Nanobody variants against large ribosomal subunit protein bL17

The starting design is a 119-residue nanobody (VHH) modelled against large ribosomal subunit protein bL17, which it meets with all three CDR loops and part of its framework.

Target sequence: MRHRCKVPQLGLPADQRKALLRSLATQLILHGQITTTLAKAKAVRAEVDHIITLAKDGSLSARRQAMGYIYDKQLVHALFEGAQARYGNRNGGYTRVVRTLRRRGDNAPMAIIELM

Starting design: QVQLQESGGGLVQPGGSLRLSCAASGFTFSDYSMYWVRQAPEKGLEWVSTIYKNGGWTYYKDSVKGRFTVSRDNAKNTLYLQMNSLKPEDAAQYYCARNFPVEGEFTYRGQGTQVTVSS

The two are predicted to dock like this:
């Protein structure tokens, strides 16, 4: 039995959705602030908050989990080395989604998702 | 209206240095992460460097790590790229950009500044 979260499903099979979310999370952590559709931004928010929570934990188990999700292993190492300095005084809420102008062509709702 | 203006390009010998600047206006500069990208002739845009909005985190393409340093001065609305130990493969049109697009092209980038490296 599956209970869907309030997070958008993006109209994709589960394996394709996971691959998309992993790519989005990797790009967000690499660039700190990315522009994508509103639905994709909302869907990836929880994943990135979790990865940053793992980075603050810093344990070997947390690192293994993050490396199993984020494609760029060197990015994981950099995040774990800096997480306490950046996020040590913050408990949750490591991402923010702000709506922007709609995309031309298909009029898709767009958003900036950013790391705090 | 978002405006980005790059400057500081020029001709240098291999091993030389240049400092690029990007003047930003028309938006709250300190709210945005900024990027340097470059384009060599007959090539697509290539990401070079990222700096987070508060300047706390920087990332670099592997081929420029240790040679390039990105920085920003939010009081002056200016983004910088210090390029040391320049190589011929660094020759390109350099652009500063806002809003890294996961899909499509950069909507907000300047006109670019040319970097040429020749002996």
């Amino acid at each position: 039995m599956r209970h869907r979260c309030k997070v958008p499903q993006l109209g994709l099979p589960a394996d394709q959705r996971k691959a998309l979310l992993r790519s989005l999370a990797t790009q967000l952590i690499l660039h700190g602030q990315i522009t994508t559709t509103l639905a994709k931004a909302k869907a990836v928010r929880a994943e990135v908050d979790h990865i940053i929570t793992l980075a603050k934990d810093g344990s070997l188990s947390a690192r293994r989990q993050a490396m199993g999700y984020i494609y760029d292993k060197q990015l994981v190492h950099a995040l774990f080395e800096g997480a306490q300095a950046r996020y040590g005084n913050r408990n949750g809420g490591y991402t923010r989604v702000v709506r922007t102008l709609r995309r031309r062509g298909d009029n898709a709702p767009m958003a900036i998702i950013e790391l705090m | 209206q978002v405006q980005l203006q790059e400057s500081g390009g020029g001709l240098v010998q291999p091993g030389g240095s240049l400092r690029l600047s990007c003047a930003a206006s028309g938006f709250t500069f300190s709210d945005y992460s900024m990027y340097w990208v470059r384009q060599a002739p007959e090539k697509g845009l290539e990401w070079v460097s990222t700096i987070y909005k508060n300047g706390g985190w920087t990332y670099y393409k592997d081929s420029v790590k240790g040679r390039f340093t990105v920085s920003r001065d939010n009081a002056k609305n200016t983004l910088y790229l210090q390029m040391n130990s320049l190589k011929p493969e660094d020759a390109a049109q350099y652009y500063c950009a806002r809003n890294f697009p996961v899909e499509g092209e950069f909507t907000y980038r300047g006109q670019g500044t040319q970097v040429t490296v020749s002996s």

Numbering is sequential along each chain and follows no antibody scheme. CDR3 pairs its backbone with the target strand at T35 and forms salt bridges with target K40 and R103. CDR1, CDR2 and framework residue W47 gather around target H31 and its neighbours, while binder K53 pairs with target E114. All structures and binding effects here are computed and await experimental testing.

1. The first change is V to I at position 102 in CDR3, where valine rests against target L24 and I34 and shares a backbone hydrogen bond with target T35. After this change, the binder is predicted to lose affinity relative to the starting design. No reliable pose emerges, though the extra methyl group may crowd a snug site.

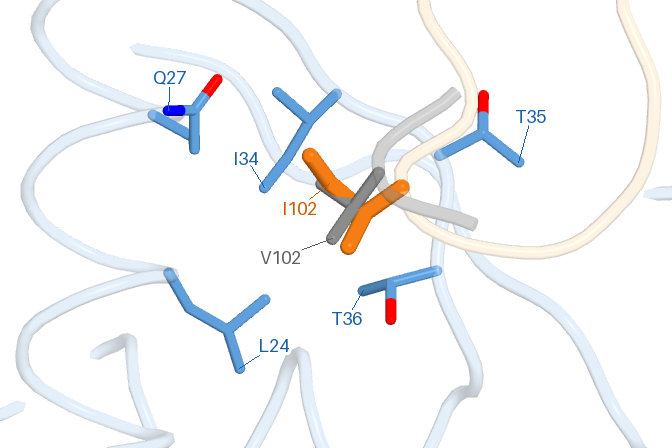
V to I at position 102, with the old side chain gray, the new one orange, and target L24, Q27, I34, T35 and T36 blue. These views use one predicted model apiece and draw its polar contacts as dashes; the description keeps to bonds found in a majority of the models.

2. This trial combines T to W at position 50 in CDR2 with F to H at position 100 in CDR3. Both original residues touch target H31; the threonine also hydrogen-bonds to it, and the phenylalanine backbone pairs with target T35. The variant is computed to be affinity-lowering. Its placement is uncertain, and neither change can be blamed alone.

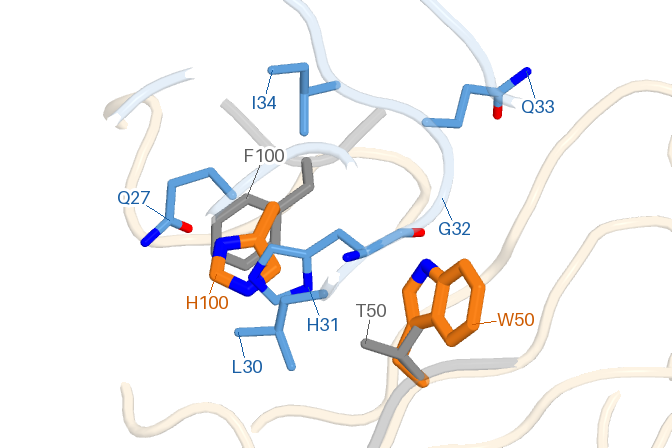
T to W at position 50 and F to H at position 100, overlaid on the earlier pose near target L30, H31 and Q33.

3. Y to R at position 52 accompanies F to A at position 100. The CDR2 tyrosine hydrogen-bonds to the target I29 backbone and contacts target H31, G32, R86 and L115, while the phenylalanine also meets H31. The pair is a predicted loss for binding. No dependable structure results, but removing both rings plausibly strips packing from target H31.

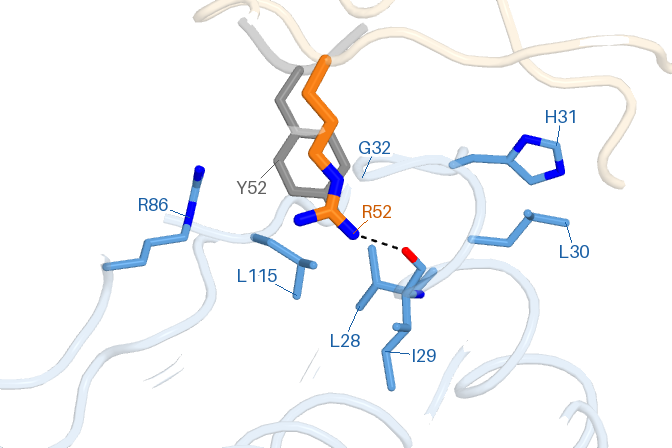
Y to R at position 52, beside target I29, H31, R86 and L115.

4. S to Y at position 33 alters a CDR1 residue whose backbone hydrogen-bonds to target Q33. The modelled effect on binding is unfavorable. The new contacts are unresolved, although a large ring may not fit where serine does.

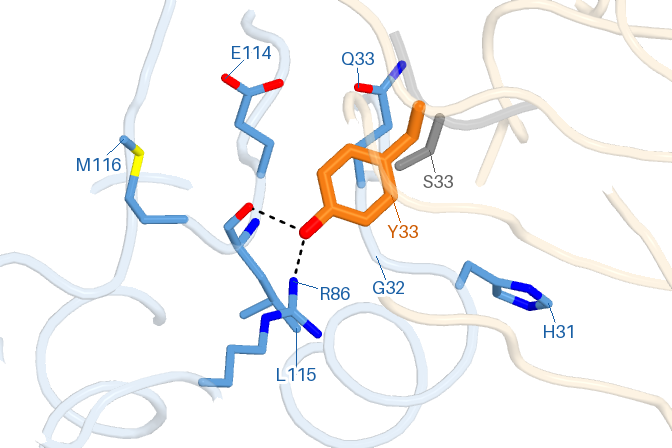
S to Y at position 33, near target H31, G32 and Q33.

5. Y to T at position 35 replaces a CDR1 ring that lies against target H31 and hydrogen-bonds to the backbone of target H31 and Q33. By prediction, this variant may well bind more tightly, and it becomes the working design. Threonine only grazes H31, but hydrogen bonds appear from binder S33, N99 and E103 to target H31, Q33 and T35, respectively. The smaller residue may let the surrounding loops settle closer.

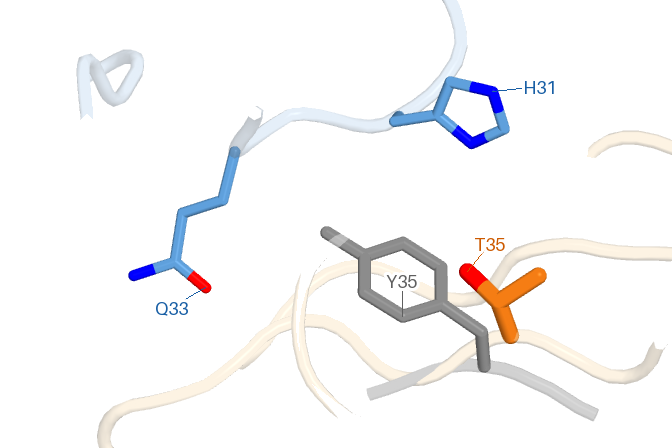
Y to T at position 35, with target H31 and Q33.

6. Y to V at position 52 exchanges the ring that contacts target I29, H31, G32, R86 and L115 for a short branched group. Once this is done, the binder is expected to grip more loosely than the working design. Valine reaches only R86, and hydrogen bonds rearrange around target H31, Q33 and T35. It probably covers too little of this surface.

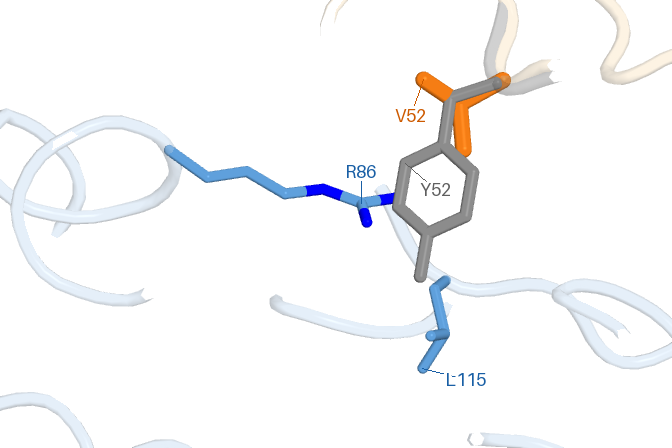
Y to V at position 52 near target R86 and L115, with the old binder overlaid on the new pose.

7. E to R at position 103 changes the CDR3 glutamate that lies along target T35, T36 and T37 and forms salt bridges with target K40 and R103. The binder is predicted to show a large loss in affinity. It cannot be placed reliably, and repulsion from those positive target residues is a likely cause.

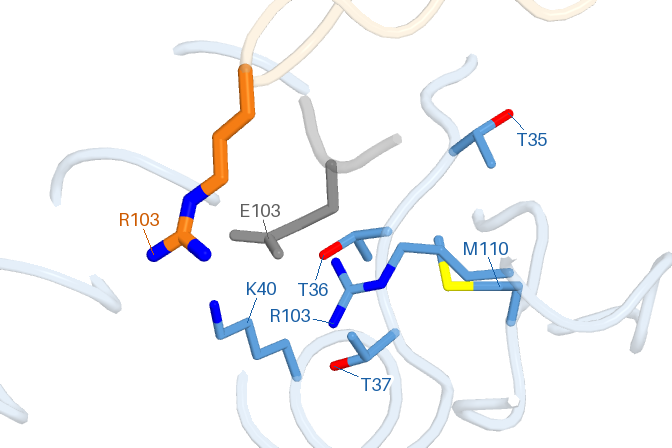
E to R at position 103, overlaid on the earlier pose beside target T36, K40 and R103.

8. F to N at position 100 substitutes an amide for the ring against target H31, at a residue whose backbone pairs with target T35. The variant is computed to be strongly affinity-lowering. Its pose is uncertain, but a small polar group probably cannot replace aromatic packing on the histidine.

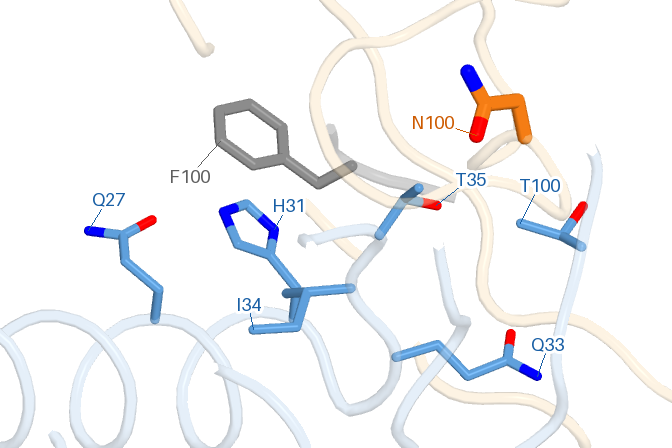
F to N at position 100, overlaid on the earlier pose near target Q27, H31 and T35.

9. P to D at position 101 changes a CDR3 proline that only brushes target T35. This is a large predicted gain for binding, and it joins threonine 35 in the working design. Aspartate sits against target T35, binder N99 moves its hydrogen bond from target Q33 to T35, and binder S33 gains one to the target Q33 backbone. Binder E103 loses its backbone bond to target T35. Releasing proline's constraint may help the loop fit the strand, though the added negative charge could also contribute.

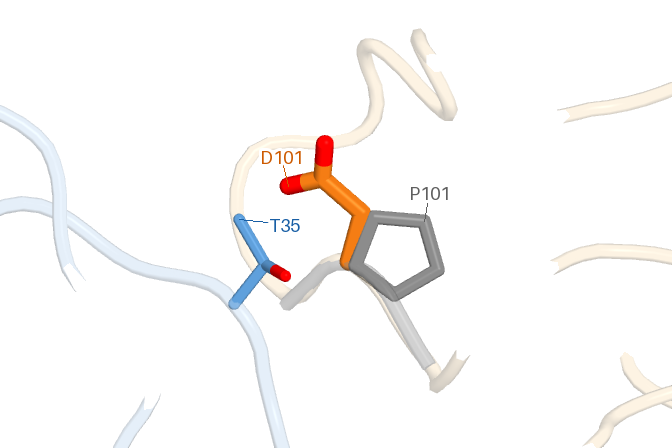
P to D at position 101, beside target T35.

10. N to Y at position 99 comes with E to S at position 103. The asparagine touches target Q33 and hydrogen-bonds to T35; the glutamate contacts target T36 and T37 and pairs with K40 and R103. The modelled effect on binding is strongly unfavorable, with no trustworthy pose. Losing the salt bridges would agree with trial 7, but the tyrosine may share responsibility.

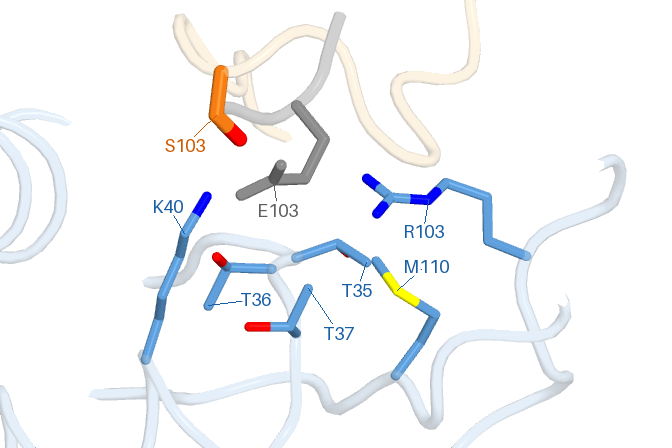
E to S at position 103, with target T36, T37, K40 and R103.

11. S to N at position 33 enlarges a residue that now hydrogen-bonds to the backbone of target H31 and Q33. Taken alone, the variant is predicted to bind less tightly than the working design. Asparagine keeps the H31 bond and touches Q33 but loses the bond to its backbone, while binder N99 switches from target T35 back to Q33. Together with trial 4, this suggests that a small side chain fits best.

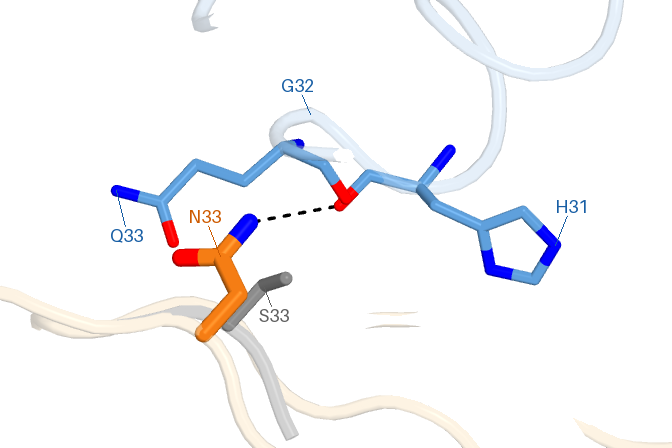
S to N at position 33, beside target H31, G32 and Q33.

12. Y to S at position 32 is paired with Y to F at position 52. The first tyrosine skims target Q33 and I112; the second hydrogen-bonds to the target I29 backbone and covers H31, G32 and R86. With both changes, the binder is expected to grip far more loosely. No reliable pose is available, and the missing ring at 32 cannot be separated from the missing hydroxyl at 52.

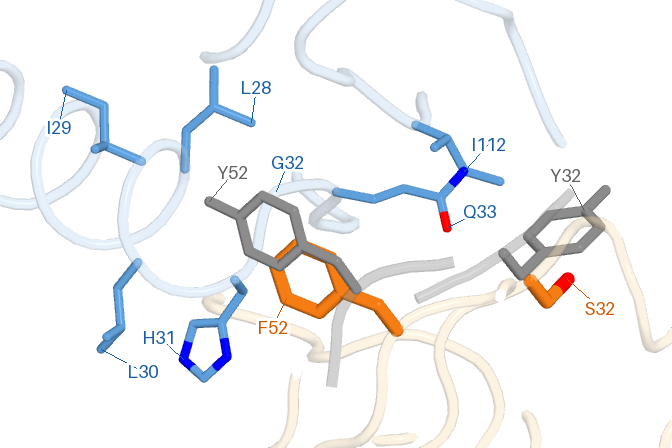
Y to S at position 32 and Y to F at position 52, near target I29, H31, Q33 and I112.

13. Y to W at position 52 puts a larger aromatic in place of the ring contacting target I29, H31, G32 and R86. Predicted affinity is about level with the working design, which keeps tyrosine. Tryptophan covers H31, G32 and R86, reaches target L115, and hydrogen-bonds to the backbone of target L30 and H31. Either ring appears able to combine packing with a backbone hydrogen bond.

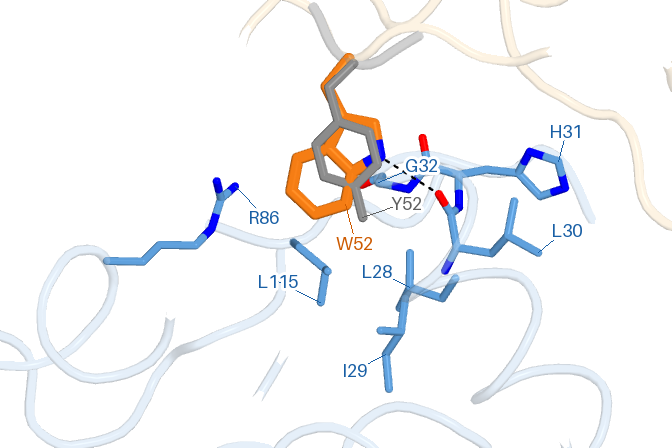
Y to W at position 52, with target L30, H31, G32, R86 and L115.

14. F to S at position 100 again changes the residue that meets target H31 and pairs with the target T35 backbone. The variant is computed to lower affinity sharply. Its contacts cannot be assigned, but, as with asparagine, the result suggests that the ring matters alongside the backbone bond.

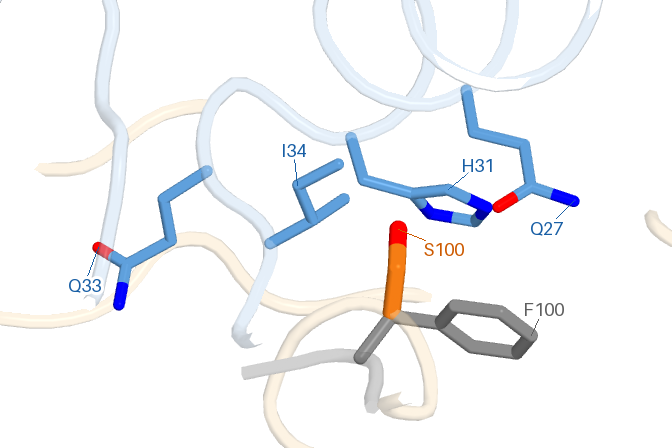
F to S at position 100, near target Q27, H31, Q33 and I34.

15. W to M at position 57 in CDR2 accompanies F to Y at position 100. The original residues rest on target L79 and H31, respectively. The pair is a predicted gain for binding, and both changes enter the working design. Methionine has no persistent target contact, while tyrosine preserves the H31 packing and the backbone bond to target T35. These contacts do not explain the gain, and neither change is tested alone.

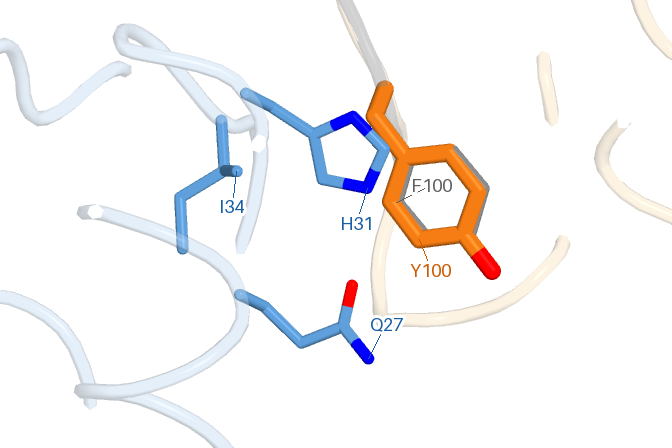
F to Y at position 100, beside target Q27, H31 and I34.

16. D to T at position 31 in CDR1 is combined with Y to V at position 108 in CDR3. The aspartate backbone hydrogen-bonds to target Q33, and the tyrosine lightly touches target L101. The modelled effect on binding is unfavorable. Threonine retains the backbone bond and valine makes no lasting contact, differences too small to identify a cause.

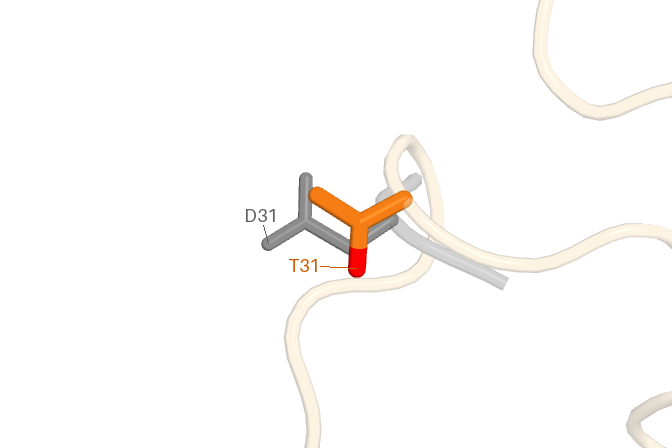
D to T at position 31, with no target residue close enough to be drawn.

17. K to H at position 53 comes with D to E at position 101. The CDR2 lysine forms a salt bridge with target E114, and the aspartate lies against target T35. This variant is predicted to bind far less tightly than the working design. Histidine touches target Q33 and hydrogen-bonds to E114, glutamate stays on T35, and nearby contacts shift, with binder S33 losing its bond to the target Q33 backbone. The lost charge pair is a plausible cause, but so is the longer side chain at 101.

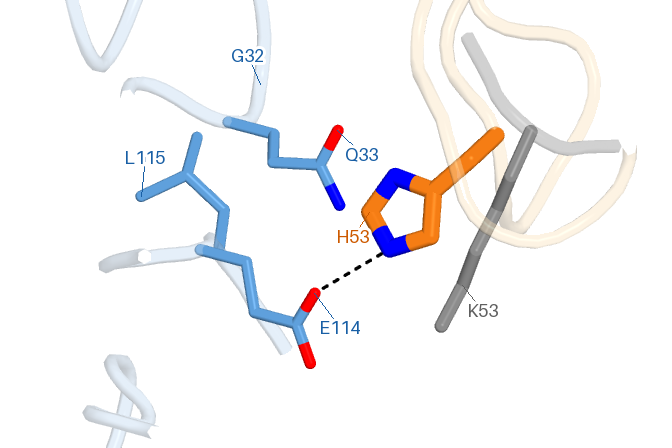
K to H at position 53, near target Q33 and E114.

18. S to Q at position 33 is made together with Y to F at position 52. The serine hydrogen-bonds to target Q33, and the tyrosine to target I29 while covering H31, G32 and R86. Once both are changed, the binder is expected to hold the target far more loosely. The pose is unresolved; crowding at 33, loss of the hydroxyl at 52, or both could be responsible.

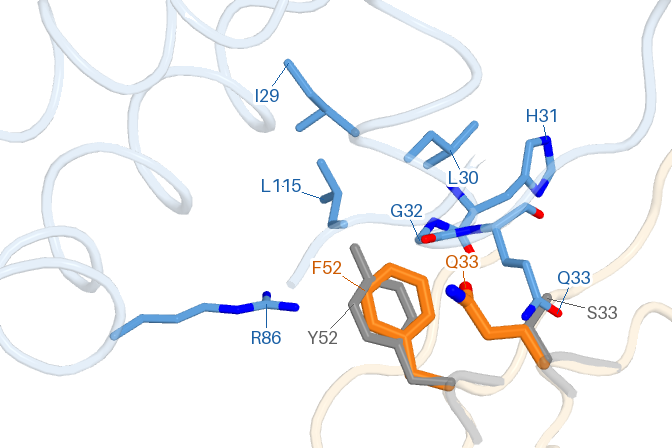
S to Q at position 33 and Y to F at position 52, overlaid on the earlier pose near target I29, H31, Q33 and R86.

19. Y to L at position 52 substitutes an aliphatic side chain for the ring contacting target I29, H31, G32 and R86. The binder is predicted to show a large drop in affinity. Leucine scarcely reaches H31 and G32, and binder W47 and Y59 lose contact with target L30 and L75, respectively, although binder Y100 gains target I34. As with valine, hydrophobicity alone seems insufficient.

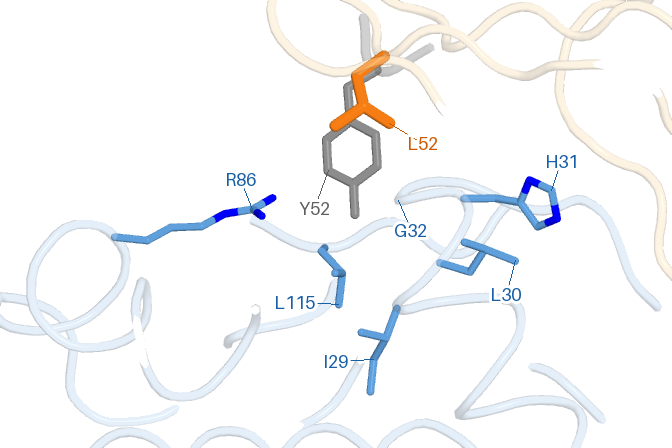
Y to L at position 52, with target I29, H31, G32 and R86.

The best design overall comes from trial 15. It carries Y to T at position 35, W to M at position 57, F to Y at position 100 and P to D at position 101. Its interface is modelled with confidence, and its predicted binding is far better than that of the starting design.

Final design: QVQLQESGGGLVQPGGSLRLSCAASGFTFSDYSMTWVRQAPEKGLEWVSTIYKNGGMTYYKDSVKGRFTVSRDNAKNTLYLQMNSLKPEDAAQYYCARNYDVEGEFTYRGQGTQVTVSS

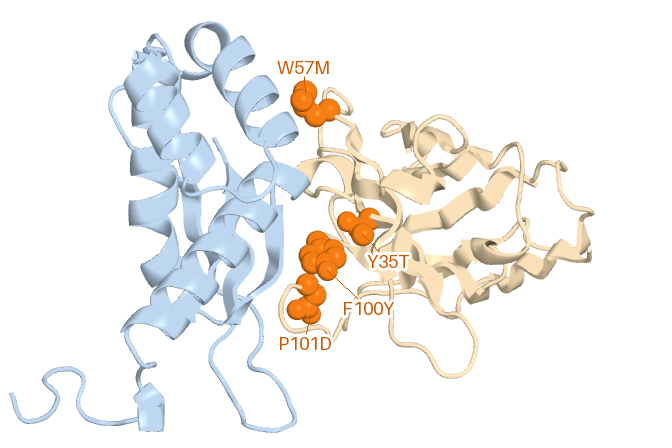
The whole final complex, with the target pale blue, the binder pale orange, and side chains that differ from the start as orange spheres.

The predictions favor a binder that surrounds target H31 and follows the target strand from Q33 to T37. Binder W47, T50, Y52 and Y100 supply the packing around the histidine. Position 52 does best with an aromatic ring that can donate a hydrogen bond, either tyrosine or tryptophan. Valine and leucine are disfavored there, and phenylalanine appears only in unfavorable pairs. Position 100 suits phenylalanine or tyrosine, while small polar residues are costly.

Along the strand, the backbones of binder positions 100 and 102 pair with target T35. The predictions prefer aspartate to proline at 101 and valine to isoleucine at 102. In CDR1 they prefer small hydroxyl side chains, serine at 33 and threonine at 35, to the larger ones tried.

Finally, the predictions favor complementary charges: binder E103 facing target K40 and R103 and, less certainly, binder K53 facing target E114. The clearest things to avoid are a positive charge at binder position 103, added bulk at 33, and loss of the ring at 52 or 100.